Fitting a nanobody to S-adenosylmethionine tRNA ribosyltransferase

How does a binder grip a surface rich in polar and charged groups that water already satisfies? This site on S-adenosylmethionine tRNA ribosyltransferase from Actinomycetes offers a helix bearing arginines and serines, beside loops that mix aspartates with prolines. A partner must make up for the hydrogen bonds to water that it displaces.

Target sequence: MTSALAAELRRIAGTGGAHAEEARIALHDGPVGQRLEAAIRALAGHRGPGSSTCPSDAARAVGGQDWRDLMDDARDVARRLASSGEVEITQRGKPVDPQADWRGPIRIRALDR

Starting nanobody (VHH) sequence: EVQLLESGGGEVQPGGSLRLSCAASGFTFSSSAMHWYRQAPGKQREWVSTIGSRGGTSNASSVKGRFTISRDNAKNTLYLQMSSLRAEDTAVYYCAKFNTDRPRSSKSMYWGQGTLVTVKP

Co-folded model of the target and the binder:
């Protein structure tokens, strides 16, 4: 069964836009960490800084039926991207320390160029 | 080896401004995100601001609108422009960089020695 998140990535891949390559990487077989990273970049980037994604979006896009097993990896990827300044992590609408031990749900927002 | 050296701290009046600098070496500055943290007396170190290699910025809510992080890649220098300073901004300010050689370590940061900012009562 194809997830709604995988369908979103296919639409992004089909745009030919700035995030199409990342969407393709997320959709094709490869190392899970690379696919999760590409999924987060594509979803956050395409949705833009006025919107957000989350680790579960990336996990569901990449992991299919087993997406819950990818949640720790997806949160680790989110931390790495935030620490690199590519995204910001928010909780309850507020930016949080990219190095903190976030308790509870997070959102992932692309930063402006 | 990574070296980070902060400067520009000092004493200011409430409402005043300061510009902090951080001279960086030992890594490719232009491709690295850079961060400011601070530690007030008796408190834990707290995140202040982040700037990505492509210039995107994120600021803690406590400083949003008052502090501006910026970078000059030609000079390998990170800046923090502080304005509308308040007593609660008194702290040692640290320049920091995430250690990309340990991607799964949540506590792997390189730190400078810090520069003291004192906002007088």
């Amino acid at each position: 069964m194809t997830s709604a998140l995988a369908a979103e990535l296919r639409r992004i891949a089909g745009t030919g836009g700035a995030h199409a390559e990342e969407a393709r990487i997320a959709l094709h077989d490869g190392p899970v960490g690379q696919r999760l990273e590409a999924a987060i970049r594509a979803l956050a980037g395409h949705r833009g800084p006025g919107s957000s994604t989350c680790p579960s979006d990336a996990a569901r896009a990449v992991g299919g039926q087993d997406w819950r097993d990818l949640m720790d990896d997806a949160r680790d990827v989110a931390r790495r991207l935030a620490s690199s300044g590519e995204v910001e992590i928010t909780q309850r609408g507020k930016p949080v320390d990219p190095q903190a031990d976030w308790r509870g749900p997070i959102r992932i927002r692309a930063l402006d160029r | 080896e990574v070296q980070l050296l902060e400067s520009g701290g000092g004493e200011v009046q409430p409402g005043g401004s300061l510009r902090l600098s951080c001279a960086a070496s030992g890594f490719t500055f232009s491709s690295s995100a850079m961060h400011w943290y601070r530690q007030a007396p008796g408190k834990q170190r707290e995140w202040v601001s982040t700037i990505g290699s492509r210039g995107g910025t994120s600021n803690a809510s406590s400083v949003k609108g008052r502090f501006t992080i910026s970078r000059d890649n030609a000079k390998n220098t990170l800046y923090l422009q502080m304005s509308s300073l308040r007593a609660e901004d008194t702290a040692v300010y640290y320049c920091a960089k995430f250690n990309t050689d340990r991607p799964r370590s949540s506590k792997s940061m390189y730190w400078g020695q810090g520069t003291l900012v004192t906002v007088k009562p």

All structures and binding effects here are computed estimates that only experiments could confirm. Numbering runs sequentially along each chain, without an antibody scheme. Every edit is made to the binder, starting from the best design so far, called the reference. CDR1, CDR2 and CDR3 are its binding loops.

Problem 1. Gly52 in CDR2 lightly touches target Ser84 and Gly85. What would you expect Gly52Gln to do to binding strength, if anything?

Solution. It is predicted to weaken it greatly, so the reference stands. The variant cannot be placed reliably on the target, perhaps because there is no room here for a side chain.

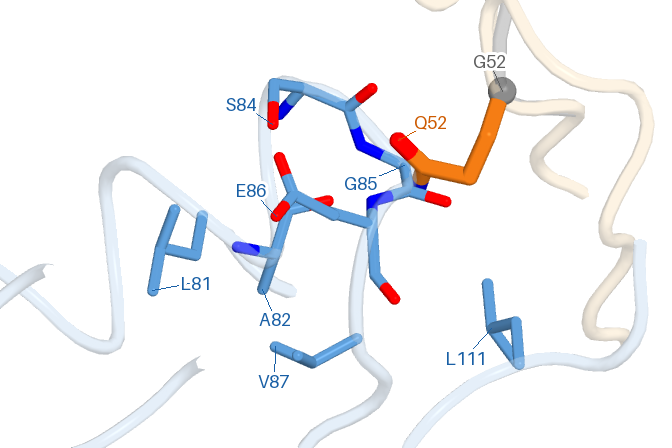
Gly52Gln laid onto the earlier pose near target Ser84 and Gly85, with the old residue gray, the new orange and the target blue. Throughout, dashed lines are the polar contacts of just the one model drawn; the description keeps to bonds found in a majority of the models.

Problem 2. Phe98 in CDR3 rests against target Ser83 and Gln99. Does Phe98Leu make this a weaker binder?

Solution. It is predicted to be stronger, in fact, and becomes the reference. Leu98 keeps only the Ser83 contact, but binder Ser106 now meets target Arg80, and binder Lys107 lies against target Arg79 despite their like charges. Removing the rigid ring may let CDR3 settle against the helix.

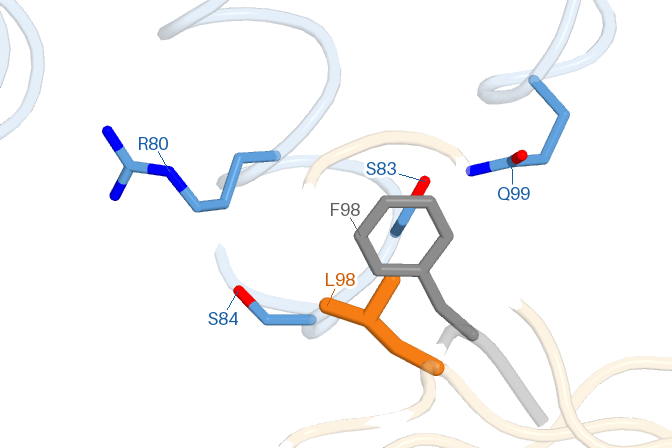
Phe98Leu with target Arg80, Ser83, Ser84 and Gln99.

Problem 3. Arg102 in CDR3 has no lasting contact with the target. If we introduce Arg102Tyr, should we expect improvement?

Solution. No, expect a decline, so Arg102 stays. Tyrosine finds no steady partner either, and the contacts do not explain the loss.

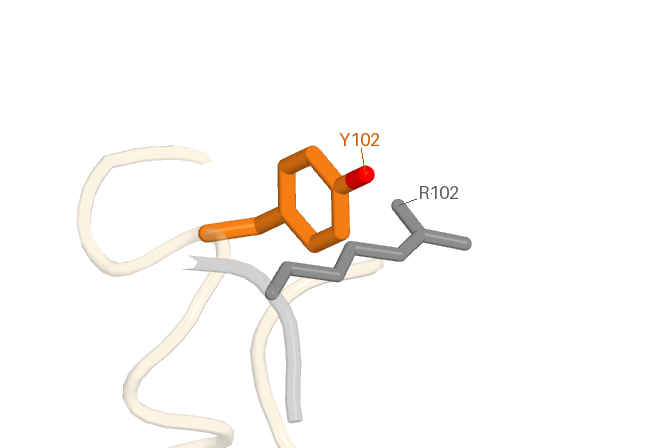
Arg102Tyr, with the old binder laid onto the new pose and no target residue nearby.

Problem 4. Ser106 in CDR3 hydrogen-bonds to target Asp76, lies against Arg79 and Arg80, and bonds through its backbone to Gln99. What should Ser106Asp do to binding?

Solution. Expect it to weaken sharply, leaving the reference unchanged. Aspartate holds none of these contacts. The spot probably suits a small, neutral hydroxyl, which can donate a hydrogen bond to target Asp76 as a carboxylate cannot.

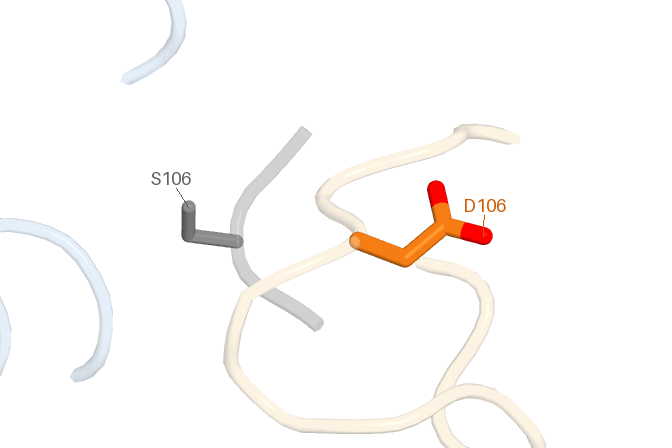
Ser106Asp, with the old binder superimposed on the new pose.

Problem 5. Ser105 in CDR3 only grazes target Arg80. Can you tell whether Ser105Gly makes a weaker binder?

Solution. Yes, it is predicted to be far weaker and is set aside. Gly105 has no steady contact, binder Leu98 leaves target Ser83, and binder Ser106 leaves target Arg79 and Arg80. Binder Lys64 also approaches the like-charged target Arg109. Glycine's flexibility may unsettle the whole loop.

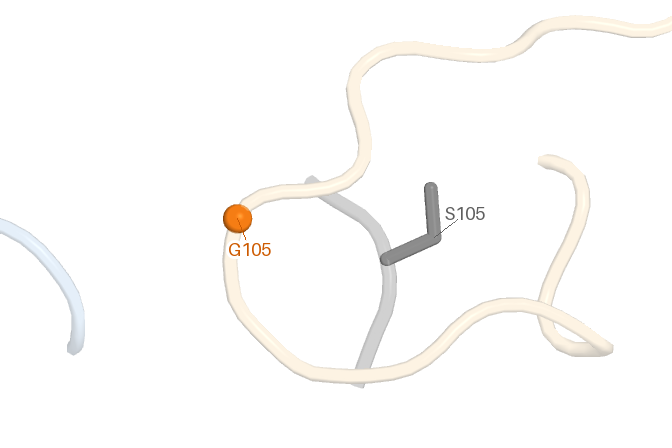
Ser105Gly, with the old binder overlaid on the new pose.

Problem 6. Arg104 in CDR3 brushes target Gln34 and Arg80. Should Arg104Thr improve the binder?

Solution. No, expect a steep decline, so Arg104 remains. Threonine makes no lasting contact. Such faint lost contacts hardly explain the size of the drop, though a side chain that branches next to the backbone might reshape the loop.

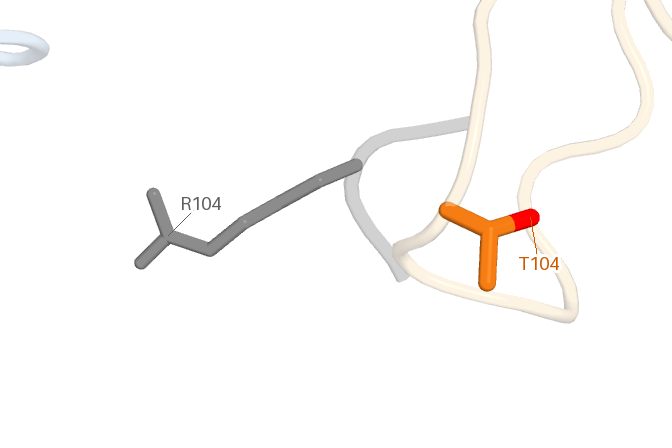
Arg104Thr, with the old binder placed on the new pose.

Problem 7. Binder Ser106 engages target Asp76, Arg79, Arg80 and Gln99. What would you expect from Ser106Arg?

Solution. Much weaker predicted binding, so serine stays. Arginine keeps no steady contact, and binder Lys107 loses its salt bridge to target Asp101. Since both charges fare badly, serine's small size and neutral hydroxyl are probably what matter.

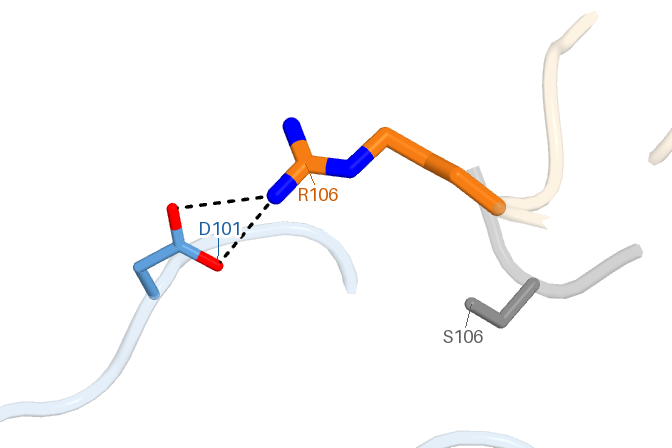
Ser106Arg and target Asp101, with the old binder laid onto the new pose.

Problem 8. Ser108 in CDR3 just reaches target Gln99. Is the binder weaker with Ser108Asn?

Solution. No, it is computed to be stronger, and the edit joins Phe98Leu in the reference. Asn108 has no steady target contact, so the interface offers no explanation. An effect on loop shape is possible.

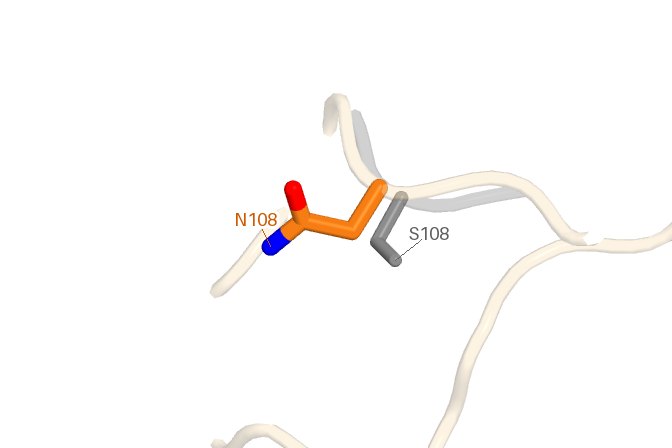
Ser108Asn, with no target residue close enough to draw.

Problem 9. Binder Ser105 sits at the fringe of target Arg80. If we introduce Ser105Thr, should binding improve?

Solution. No, expect no meaningful change, and the reference holds. Threonine touches that arginine just as lightly, so its extra methyl group apparently adds little.

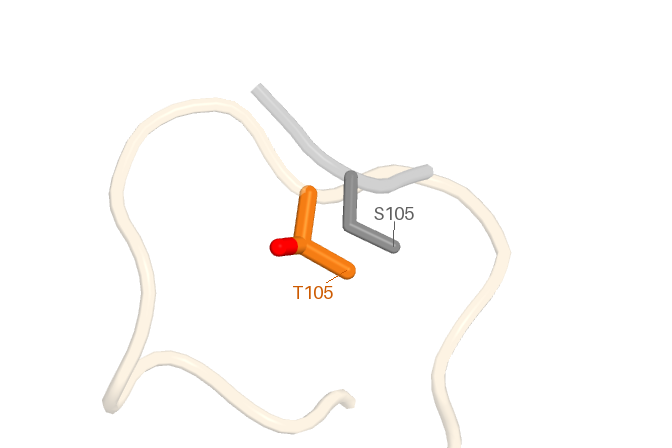
Ser105Thr, with no target residue in drawing range.

Problem 10. Ala33 in CDR1 sits against target Ser84. What, if anything, should Ala33Gly do to binding strength?

Solution. It is predicted to strengthen it, and the edit enters the reference. Gly33 forms a backbone-to-backbone hydrogen bond with target Ser84, which binder Leu98 now also contacts. Removing the methyl group probably lets the two backbones approach closely enough to bond.

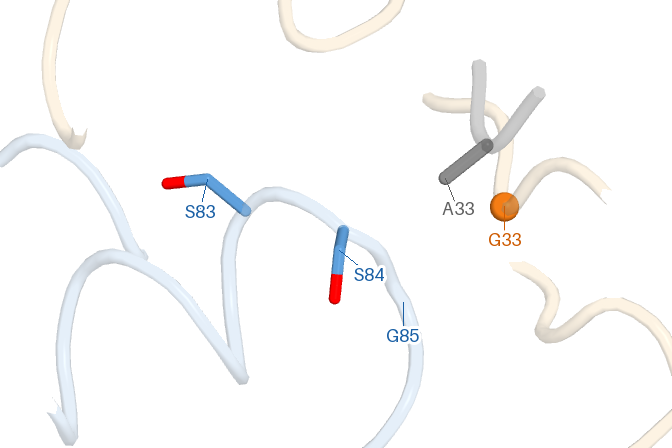
Ala33Gly with target Ser83, Ser84 and Gly85.

Problem 11. His35 in CDR1 leans on target Ser83 and hydrogen-bonds to its backbone. Does His35Tyr weaken the binder?

Solution. Yes, a large loss is predicted, so histidine stays. Tyrosine instead touches and hydrogen-bonds to target Gln99, and the binder shifts. Binder Arg54 gains a salt bridge to target Glu86 but nears target Arg41, while binder Gly33 and Leu98 lose their hold on the helix. The larger ring probably cannot fit where histidine does.

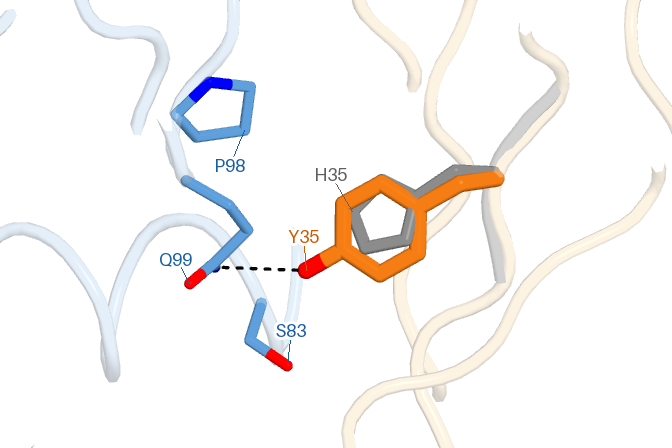
His35Tyr with target Ser83, Pro98 and Gln99, the old binder laid onto the new pose.

Problem 12. Binder Gly33 shares a backbone hydrogen bond with target Ser84. Should we expect Gly33Ser to help?

Solution. No, expect a severe decline, and the reference is retained. No dependable bound arrangement emerges. As with alanine, the side chain probably obstructs the close approach, here with added bulk.

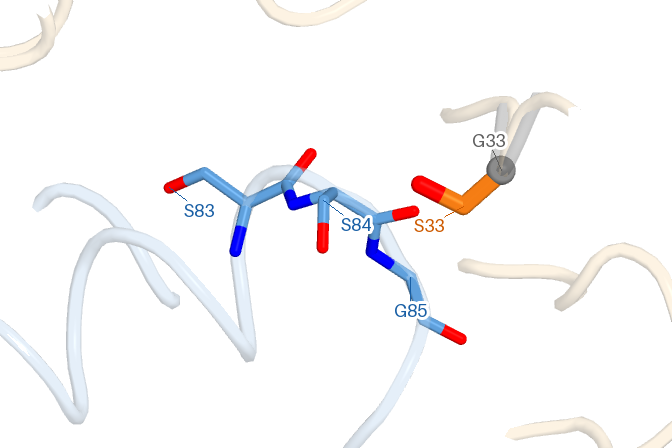
Gly33Ser laid onto the earlier pose beside target Ser83, Ser84 and Gly85.

Problem 13. Binder Leu98 nestles against target Ser83 and Ser84. What would Leu98Arg do to binding?

Solution. Next to nothing is predicted, so leucine stays. Arginine keeps both contacts, hydrogen-bonds to target Ser84 and meets target Arg80. Binder Arg54 and Gly55 gain backbone hydrogen bonds to target Asp112. Repulsion from the target's Arg80 may cancel these gains.

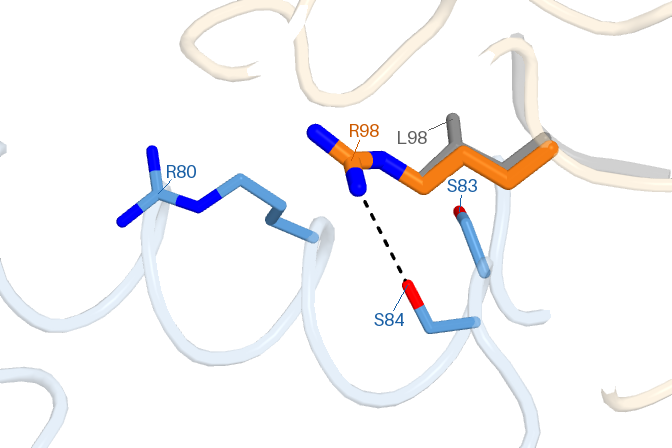
Leu98Arg with target Arg80, Ser83 and Ser84.

Problem 14. Binder Gly33 lies backbone to backbone with target Ser84. Might Gly33Arg give a weaker binder?

Solution. Yes, far weaker by prediction, so glycine remains. The modelled binder finds no reliable position. Taken with alanine and serine, this suggests that the position has too little space for a side chain.

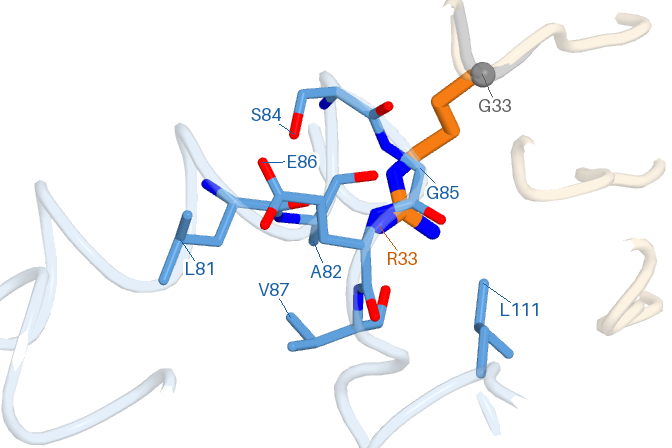
Gly33Arg laid onto the earlier pose near target Ser84, Gly85 and Glu86.

Problem 15. Ser32 in CDR1 skims target Ser84. With Ser32Asp, should the binder improve?

Solution. No, expect much the same binding, and the reference stands. Aspartate makes the same faint contact, and its charge probably remains in water.

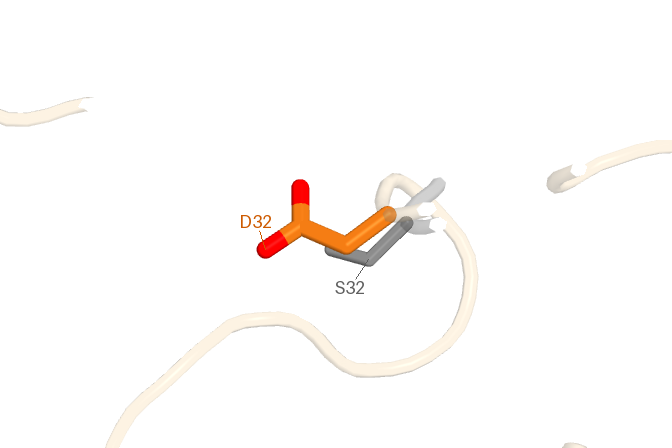
Ser32Asp, with no target residue near enough to show.

Problem 16. Gly55 in CDR2 makes glancing contact with target Arg113. What effect would you expect from Gly55Ala?

Solution. Essentially none is predicted, and the edit is not kept. Ala55 gains a backbone hydrogen bond to target Asp112, which may merely replace one to water.

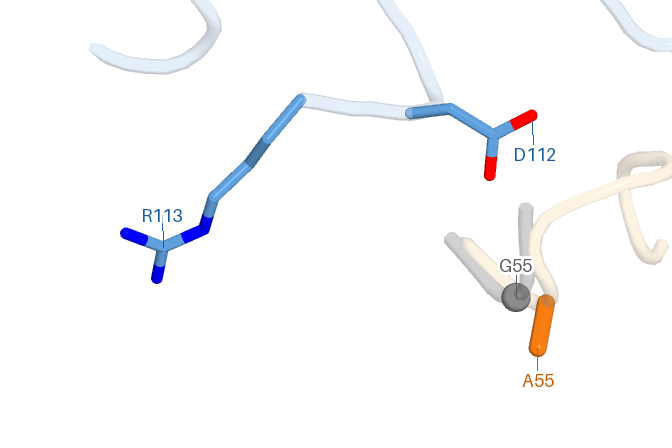
Gly55Ala with target Asp112 and Arg113.

Problem 17. Asn59 in CDR2 scarcely meets target Pro95. Does Asn59Gln make the binder weaker?

Solution. It is predicted to be simply equivalent, so the reference holds. The longer amide touches the proline just as faintly, suggesting that extra reach gains nothing here.

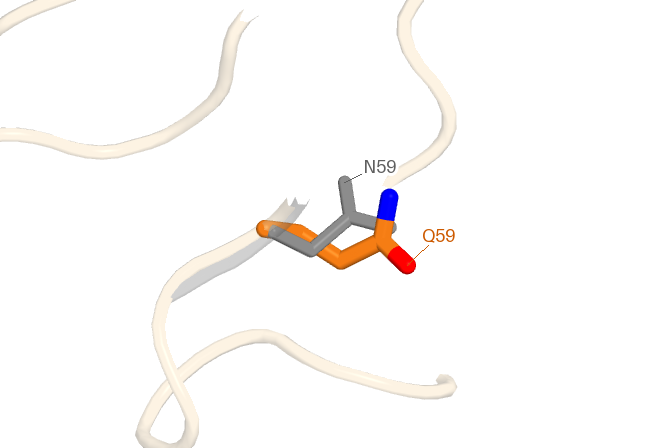
Asn59Gln, with no target residue close enough to appear.

Problem 18. Binder Ser105 has only marginal contact with target Arg80. Should we expect Ser105Gln to bring improvement?

Solution. No, expect no real change, and serine stays. Glutamine also just grazes the arginine. Serine, threonine and glutamine perform alike, so this position probably needs mainly the backbone restraint that glycine lacks.

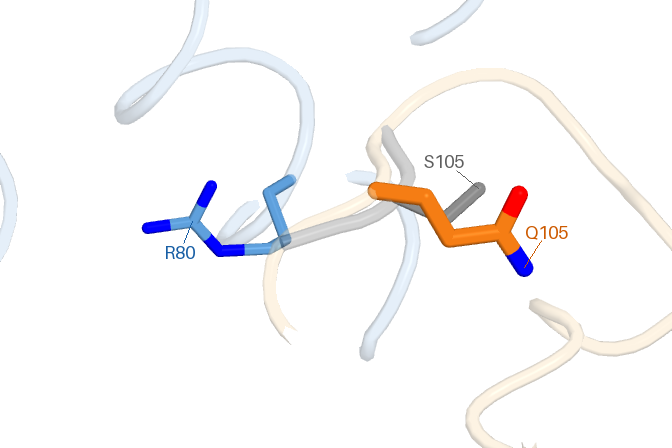
Ser105Gln with target Arg80.

The best design overall carries Phe98Leu, Ser108Asn and Ala33Gly. It is predicted to bind far better than the start, and its interface is modelled with confidence.

Final sequence: EVQLLESGGGEVQPGGSLRLSCAASGFTFSSSGMHWYRQAPGKQREWVSTIGSRGGTSNASSVKGRFTISRDNAKNTLYLQMSSLRAEDTAVYYCAKLNTDRPRSSKNMYWGQGTLVTVKP

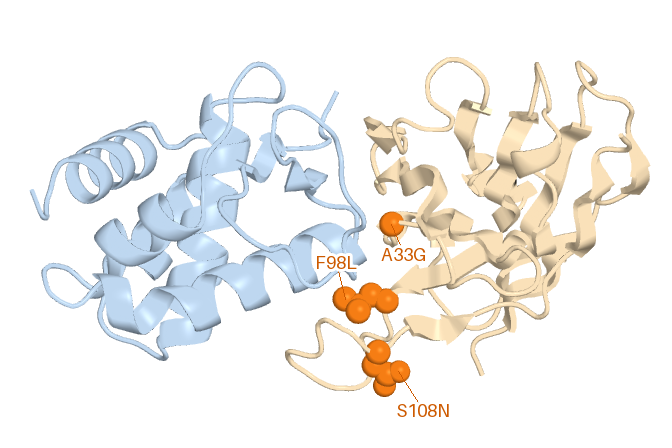
The final complex, with the target pale blue, the binder pale orange and side chains that differ from the start as orange spheres.

For this target, the predictions favor a close fit around its Ser83 and Ser84. That means glycine at binder position 33 for the backbone hydrogen bond, histidine at 35, and leucine rather than phenylalanine at 98, where arginine does about as well as leucine. In CDR3 they favor small, neutral Ser106 facing target Asp76, Arg79 and Arg80, along with Arg102, Arg104 and Asn108, whose advantages the contacts leave largely unexplained.

Several unedited binder residues complete the modelled interface. Trp47 covers target Pro95 through Pro98, Tyr37 and Ser58 hydrogen-bond to target Asp97 and Glu88, Arg54 and Lys107 form salt bridges with target Asp112 and Asp101, and Met109 rests on target Gln99. The predictions tolerate the substitutions tried at binder positions 32, 55 and 59, but argue against side chains at 33, added bulk at 35 or 52, glycine at 105 and either charge at 106.